Reshaping a nanobody against a rhodanese domain protein

The target is a rhodanese domain-containing protein from a Vulcanimicrobiota bacterium, possibly just one domain of it: MPRTSITAEELRNAAPNSVTLIDVRAKPDKQQLRGARRYDPEKLMKAEELDLPLPHDGPLVLYCGHGNSSAKLAERFRDAGFLNALYLEGGYAAAEEAGLPLEELSQEQPIPGEPDAGIKRI

The starting nanobody, which has no reliable modelled position on the target, is: QVQLVESGGGLVQAGGSLRLSCAASGSTISDYVVGWYRQAPGKQREVVATSNYDGKTYYADSVKGRFTISRDNDKNTVDLQMNNLKPEDTADYYCRAQRFVTGGIFADYWGQGTQVTVSS

Predicted complex (target, then binder):
């Protein structure tokens, strides 16, 4: 069976820069996983297309707070052509417990073609 | 370890059809995301079509309705049926197989490519 998720232990053991981390927590506190790109999960679910400046060539690992909501977004990414999109089991909480590197929150990334932004993308 | 060998490329007139085939060996592709990519001279390699284990597919906008990807897990092959070909489809076509494996390893294999030329 092909995998749709990754554990925090597997992520910690992954080769450096072998995955792209996507933070989809609606209300993050002060920190994120190091190197993660942040997107608003509600805007991602509402976007007509996911034409994002993200690599299609390697795995994207989406994480939310505890891992429940990121599975649906990972499926949305796969439907949009990011067929190697995975979600982090146990979310940010599991990654923090496993000792993955953390950093201060980065700026939330824009979503091109967002319907309520009035931008004609595509 | 997976080895991928493409075949079926050639010269075809615009409006014609070709079927590309990718034969995999060394491991079954049933657990892989498989796909076809292309690279025209002077351009970056781009996705054409992909297929995963649960039947989901993706097609680039430029080929939707004209190209069909199919996989056969029993024959360990991935085919691309290309209909209504246009000169813009001229490129080297590459087969790719990808999956995430246990232990944090991302398996990612490419074939050597097959040339498709569409004359006007």
């Amino acid at each position: 069976m092909p995998r749709t998720s990754i554990t925090a232990e597997e992520l910690r053991n992954a080769a450096p820069n072998s995955v792209t981390l996507i933070d989809v927590r609606a209300k993050p506190d002060k920190q994120q996983l190091r190197g993660a790109r942040r997107y608003d999960p509600e805007k991602l679910m509402k976007a007509e297309e996911l034409d994002l400046p993200l690599p299609h060539d390697g795995p994207l690992v989406l994480y939310c707070g505890h891992g429940n909501s990121s599975a649906k977004l990972a499926e949305r990414f796969r439907d949009a052509g990011f067929l190697n999109a995975l979600y982090l089991e146990g979310g940010y909480a599991a990654a923090e417990e496993a000792g993955l590197p953390l950093e201060e929150l980065s700026q939330e990334q824009p979503i091109p073609g967002e319907p309520d932004a009035g931008i004609k993308r595509i | 370890q997976v080895q991928l060998v493409e075949s079926g490329g050639g010269l075809v007139q615009a409006g014609g059809s070709l079927r590309l085939s990718c034969a995999a060996s060394g491991s079954t592709i049933s657990d892989y995301v498989v796909g076809w990519y292309r690279q025209a001279p002077g351009k970056q390699r781009e996705v054409v079509a992909t297929s995963n284990y649960d039947g989901k597919t993706y097609y680039a906008d430029s080929v939707k309705g004209r190209f069909t990807i199919s996989r056969d897990n029993d024959k360990n092959t991935v085919d691309l049926q290309m209909n209504n070909l246009k000169p813009e489809d001229t490129a080297d076509y590459y087969c790719r197989a990808q999956r995430f494996v246990t232990g944090g390893i991302f398996a990612d294999y490419w074939g050597q490519g097959t040339q498709v030329t569409v004359s006007s």

All structures and outcomes here are computed, and none has been measured. Each candidate is compared with the template, the best design so far. Mutations are always in the nanobody, and numbering runs sequentially along each chain.

Should I expect Gln98 to His and Gly104 to Tyr, both in CDR3, to boost binding?

Prediction: No, expect a decline. Neither design settles on the target, so no contacts explain the difference.

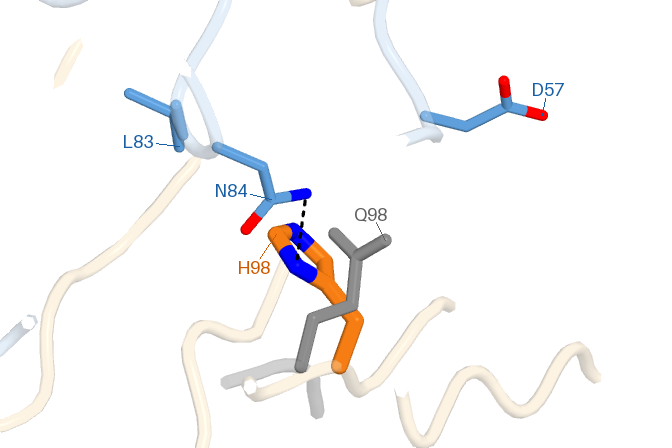
Gln98 to His near target Asp57, Leu83 and Asn84, with the old side chain gray, the new one orange and target residues blue. In every panel, a dashed line is a polar contact in that particular model; only those that persist from model to model count as bonds in the text.

Might Tyr53 to Trp in CDR2 and Phe106 to Trp in CDR3 wreck binding?

Prediction: No, they should greatly enhance it. A defined pose appears, with Trp53 against target Pro2 and Trp106 against target Pro59 and Asn84, all loop residues. Broad indole rings plausibly suit these prolines, though either mutation could be responsible. This becomes the template.

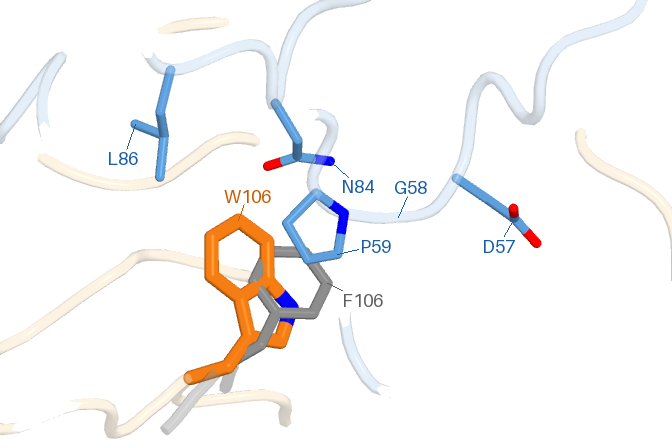
Phe106 to Trp near target Gly58, Pro59 and Asn84.

True or false: Lys56 to Trp in CDR2 and Gln98 to Glu would cost some binding.

Prediction: True, much is lost, along with any reliable pose. Lys56 lies against target Arg78 and forms a salt bridge with Asp79, which tryptophan cannot do. Gln98 hydrogen-bonds to target Asn84 and the Asp57 backbone. The missing positive charge may matter, but the effects cannot be separated.

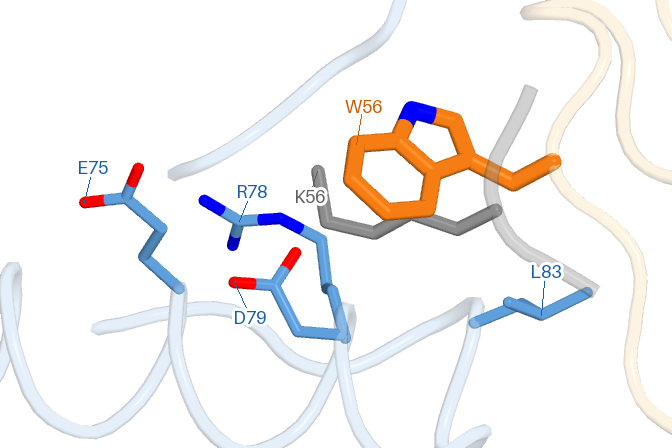
Lys56 to Trp near target Glu75, Arg78 and Asp79.

Should I expect Asp31 to Gly in CDR1 and Asn52 to Arg in CDR2 to strengthen binding?

Prediction: No, expect a steep decline. Asp31 rests on target Pro2 and Asn52 on target Leu83, whereas the candidate has no dependable placement. Glycine offers less packing surface, and arginine may be too long here.

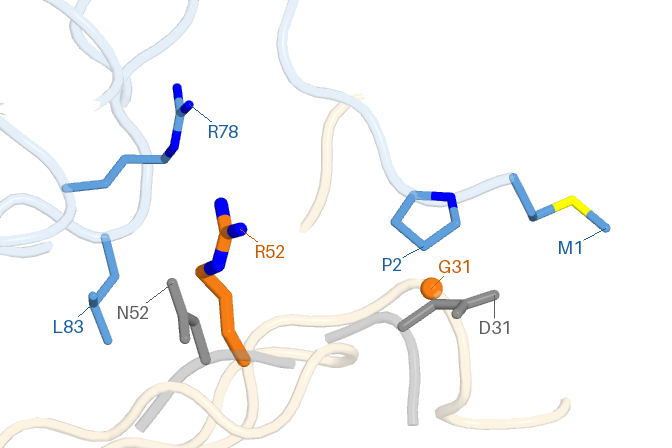
Asp31 to Gly and Asn52 to Arg near target Pro2 and Leu83.

Should I worry about Thr57 to Ser in CDR2, with Arg96 to Val and Gly104 to Arg in CDR3?

Prediction: Yes, binding should worsen sharply, and the pose becomes uncertain. Thr57 only grazes target Gly81 and Leu83, and Gly104 brushes target Glu10 and Ala14. Arg96 hydrogen-bonds to the backbone of target Asp57, a bond valine's side chain cannot make, so it is one suspect.

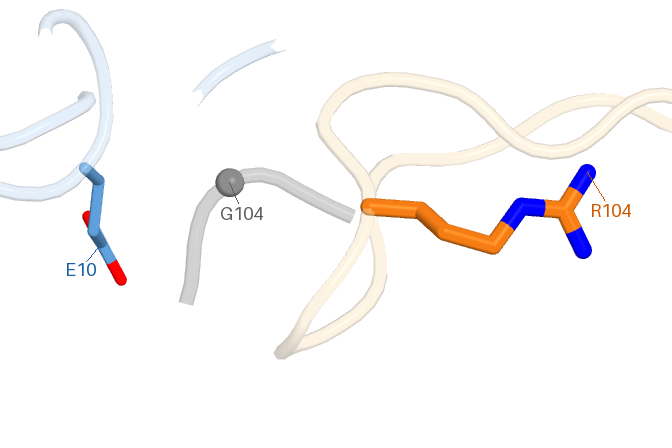
Gly104 to Arg near target Glu10, overlaid on the template's pose.

True or false: Asp31 to Glu and Tyr58 to Asp in CDR2 would weaken binding.

Prediction: True, a great deal is lost, and no clear pose remains. Glu31 keeps the charge of the residue touching target Pro2, but Asp58 removes a ring that lies on target His56 and Gly81. That seems the more disruptive change, though it is not tested alone.

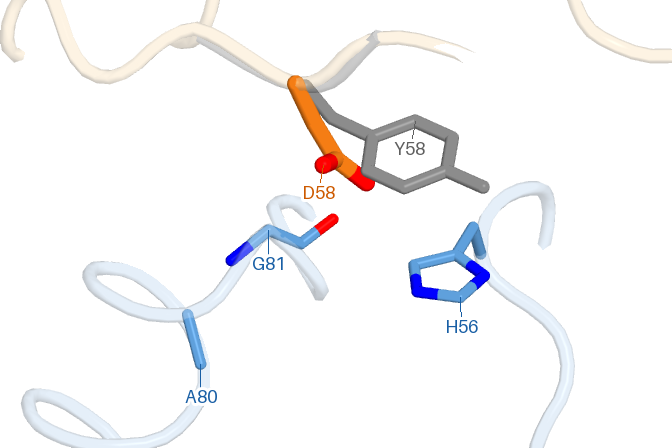
Tyr58 to Asp near target His56 and Gly81, overlaid on the template's pose.

Should I expect Lys56 to Arg and Phe100 to Leu in CDR3 to boost binding?

Prediction: Yes, a boost is likely. Arg56 keeps the salt bridge to target Asp79 and adds one to Glu75 on the same helix, despite sitting near positive Arg78. Its broad charged tip plausibly spans the acids better than lysine. Leu100 keeps phenylalanine's contacts with target Arg3 and Ile6 but here lacks those with Glu10 and Leu86. Both mutations enter the template.

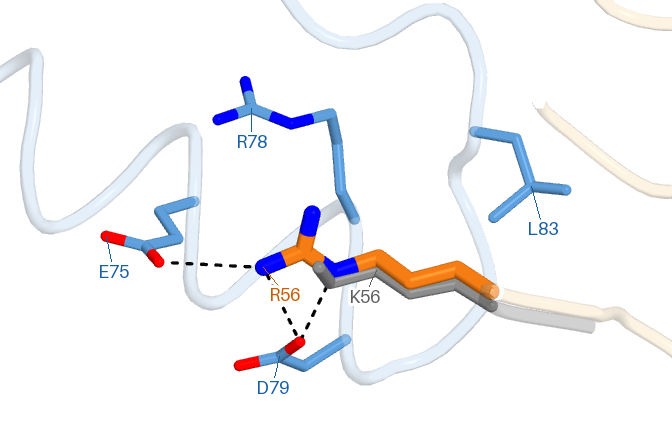
Lys56 to Arg near target Glu75, Arg78 and Asp79.

Might Val33 to Leu in CDR1 and Trp106 to Leu damage binding?

Prediction: Yes, it should worsen. Leu33 touches target Leu83 and Asn84 as valine does, but Leu106 keeps only target Pro59, losing Asn84. Hydrogen bonds from Arg96 to the target Asp57 backbone and from Gln98 to target Asn84 also disappear. New ones from Tyr37 and Asn52 apparently cannot compensate.

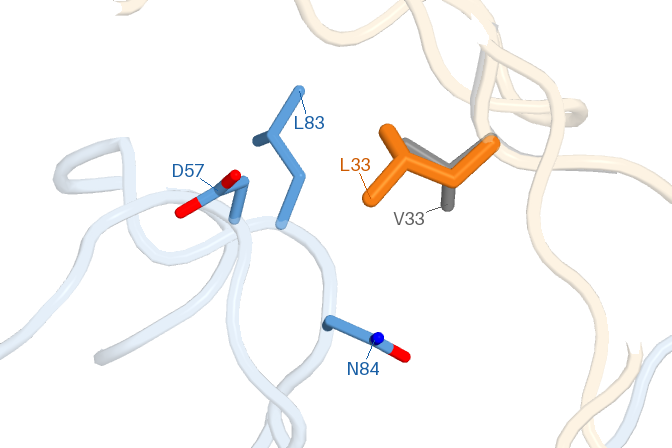
Val33 to Leu near target Leu83 and Asn84.

True or false: Tyr58 to Phe and Arg96 to Tyr would cost some binding.

Prediction: True, the loss is large, and the nanobody no longer docks reliably. Phe58 keeps the ring that meets target His56 and Gly81 but drops its hydroxyl. Tyr96 replaces the charged group bonded to the target Asp57 backbone. Either could matter.

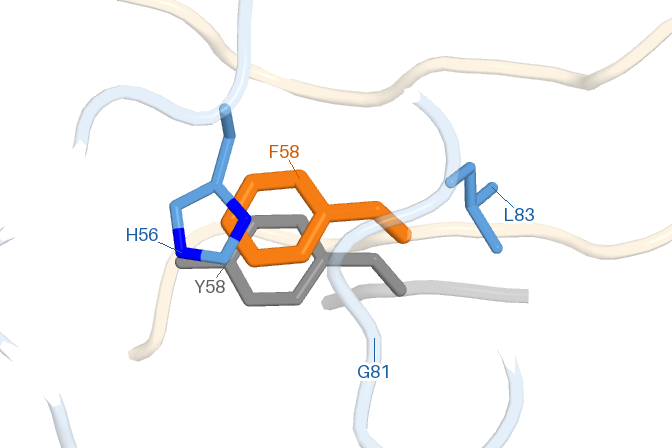
Tyr58 to Phe near target His56, Gly81 and Leu83.

Should I expect Val33 to Ile, Asn52 to Asp and Ala107 to Val in CDR3 to improve binding?

Prediction: No, expect little change. Ile33 still meets target Leu83 and Asn84, Asp52 still meets Leu83, and position 107 makes no lasting contact either way. Gln98 loses its hydrogen bonds and Trp106 its contact with target Asn84, without evident cost. The template stays.

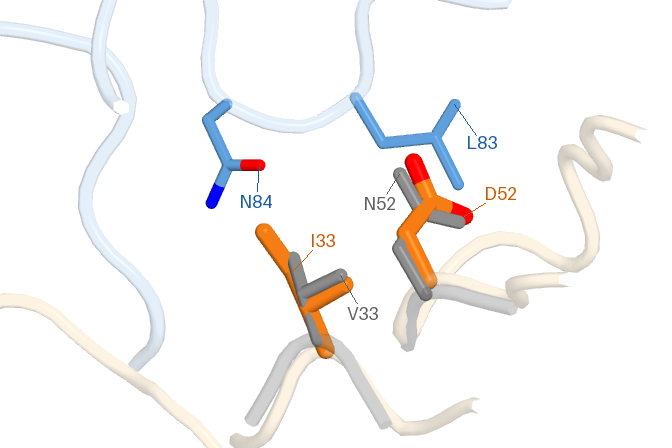
Val33 to Ile and Asn52 to Asp near target Leu83 and Asn84.

Should I worry about Val33 to Ile, Thr50 to Ser in CDR2 and Gln98 to Glu?

Prediction: No, binding should improve. Ile33 keeps valine's partners, and Ser50, like threonine, just skims target Leu83. Glu98 trades glutamine's hydrogen bonds for one to the target Gly58 backbone and packs against target Asp57. Arg96 switches from the Asp57 backbone to a salt bridge with its side chain, perhaps making the neighbouring acids tolerable. Tyr58 also gains target Leu83, and Trp106 gains target Gly58. All three mutations join the template, with the credit undivided.

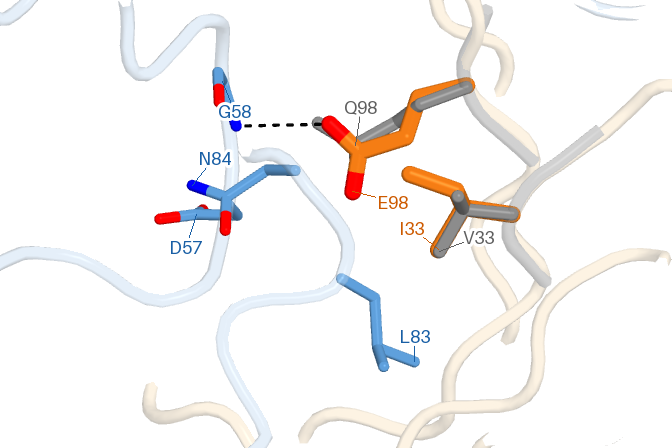
Gln98 to Glu and Val33 to Ile near target Asp57, Gly58, Leu83 and Asn84.

True or false: Ser51 to Trp in CDR2 and Gly103 to Arg in CDR3 would reduce binding.

Prediction: True, it falls sharply. Position 51 hardly reaches target Leu83 in either form. The backbone of Gly103 hydrogen-bonds to Glu10 on a target helix, but Arg103 only brushes that acid despite its opposite charge. The bond may need a loop shape that glycine allows.

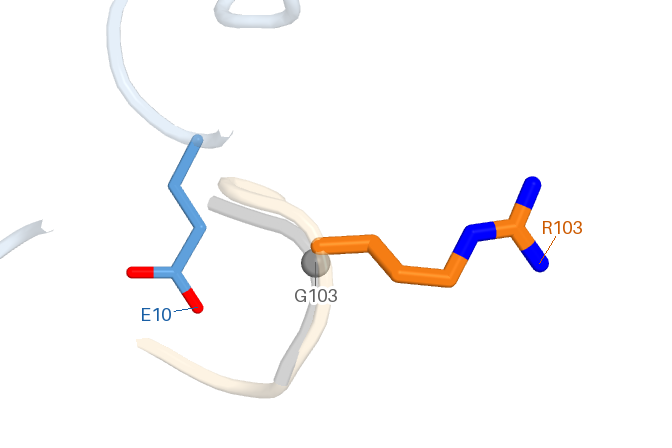
Gly103 to Arg near target Glu10.

Should I expect Tyr58 to Thr and Trp106 to Gln to boost binding?

Prediction: No, expect a large decline and no settled pose. Tyr58 covers target His56, Gly81 and Leu83, while Trp106 covers target Gly58, Pro59 and Asn84. Smaller polar side chains probably cannot replace those flat surfaces.

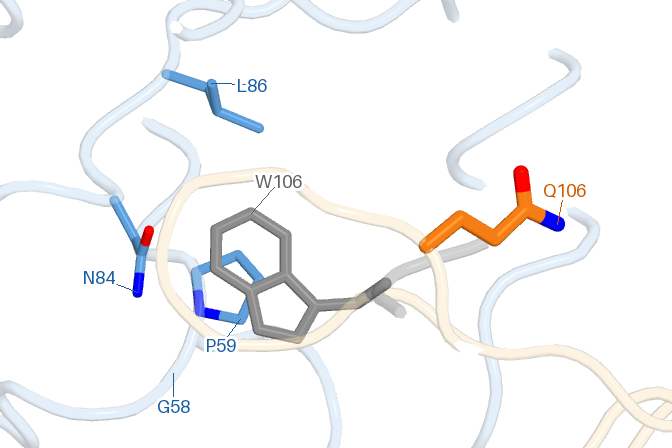
Trp106 to Gln near target Gly58, Pro59 and Asn84.

Might Arg56 to Tyr and Leu100 to Tyr wreck binding?

Prediction: Yes, it should worsen greatly, leaving the placement uncertain. Tyr56 cannot form arginine's salt bridges with target Glu75 and Asp79. Tyr100 brings a hydroxyl where leucine now packs against target Arg3, Ile6 and Leu86. Since phenylalanine fits there in earlier templates, the lost charge seems the likelier cause.

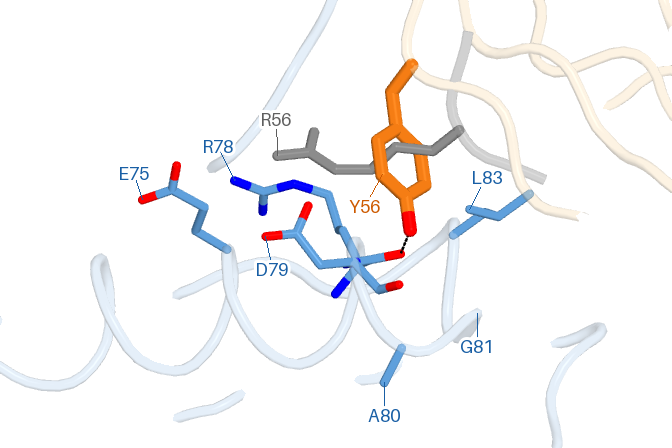
Arg56 to Tyr near target Glu75, Arg78 and Asp79.

True or false: Ser50 to Tyr and Arg96 to Asn would cost some binding.

Prediction: True, much is lost. Tyr50 reaches well beyond serine, hydrogen-bonding to target His56, Asn84 and the Gly81 and Leu83 backbones. But Asn96 loses the salt bridge to target Asp57, leaving Glu98 near that like charge. The repulsion plausibly outweighs the new bonds.

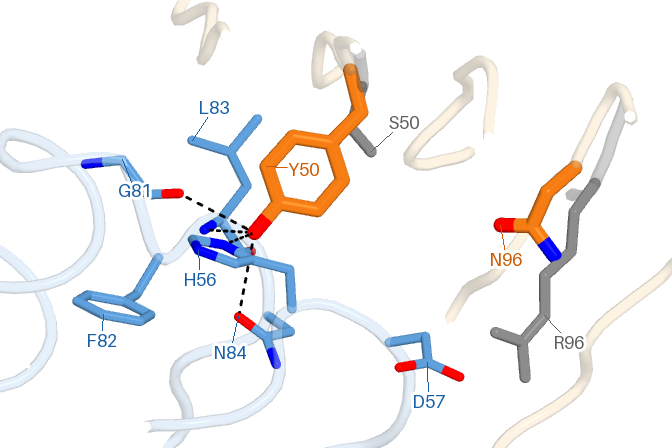
Ser50 to Tyr and Arg96 to Asn near target His56, Asp57, Leu83 and Asn84.

The best design is the candidate that adds Ile33, Ser50 and Glu98 to Trp53, Arg56, Leu100 and Trp106. It has a confidently modelled interface and is predicted to bind far better than the start: QVQLVESGGGLVQAGGSLRLSCAASGSTISDYIVGWYRQAPGKQREVVASSNWDGRTYYADSVKGRFTISRDNDKNTVDLQMNNLKPEDTADYYCRAERLVTGGIWADYWGQGTQVTVSS

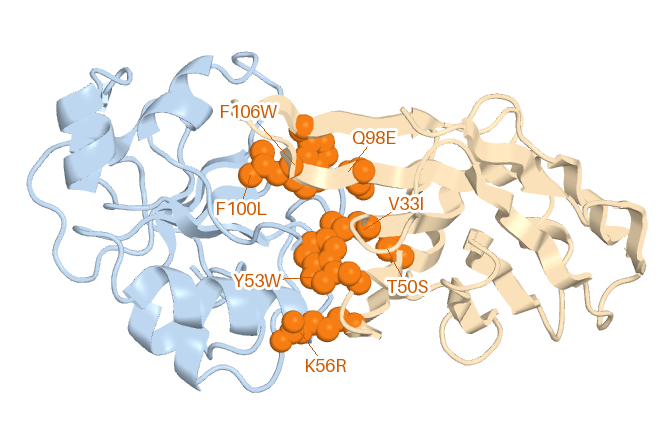
The final complex, with the target pale blue, the nanobody pale orange and side chains changed from the start as orange spheres.

The predictions favor positive charges facing this target's acids: Arg56 toward Glu75 and Asp79, and Arg96 toward Asp57, especially with Glu98 alongside. They favor aromatic rings on its loops: Trp53 on Pro2, Tyr58 on His56, Gly81 and Leu83, and Trp106 on Gly58, Pro59 and Asn84. Modest side chains complete the fit, with Ile33 and Asn52 at target Leu83, Leu100 at target Ile6, and Gly103 offering its backbone to target Glu10.

Because mutations always come in groups, these individual preferences are inferences. The predictions argue against removing the charge at nanobody position 56 or 96, shrinking the rings at 58 or 106, and adding bulk at 103.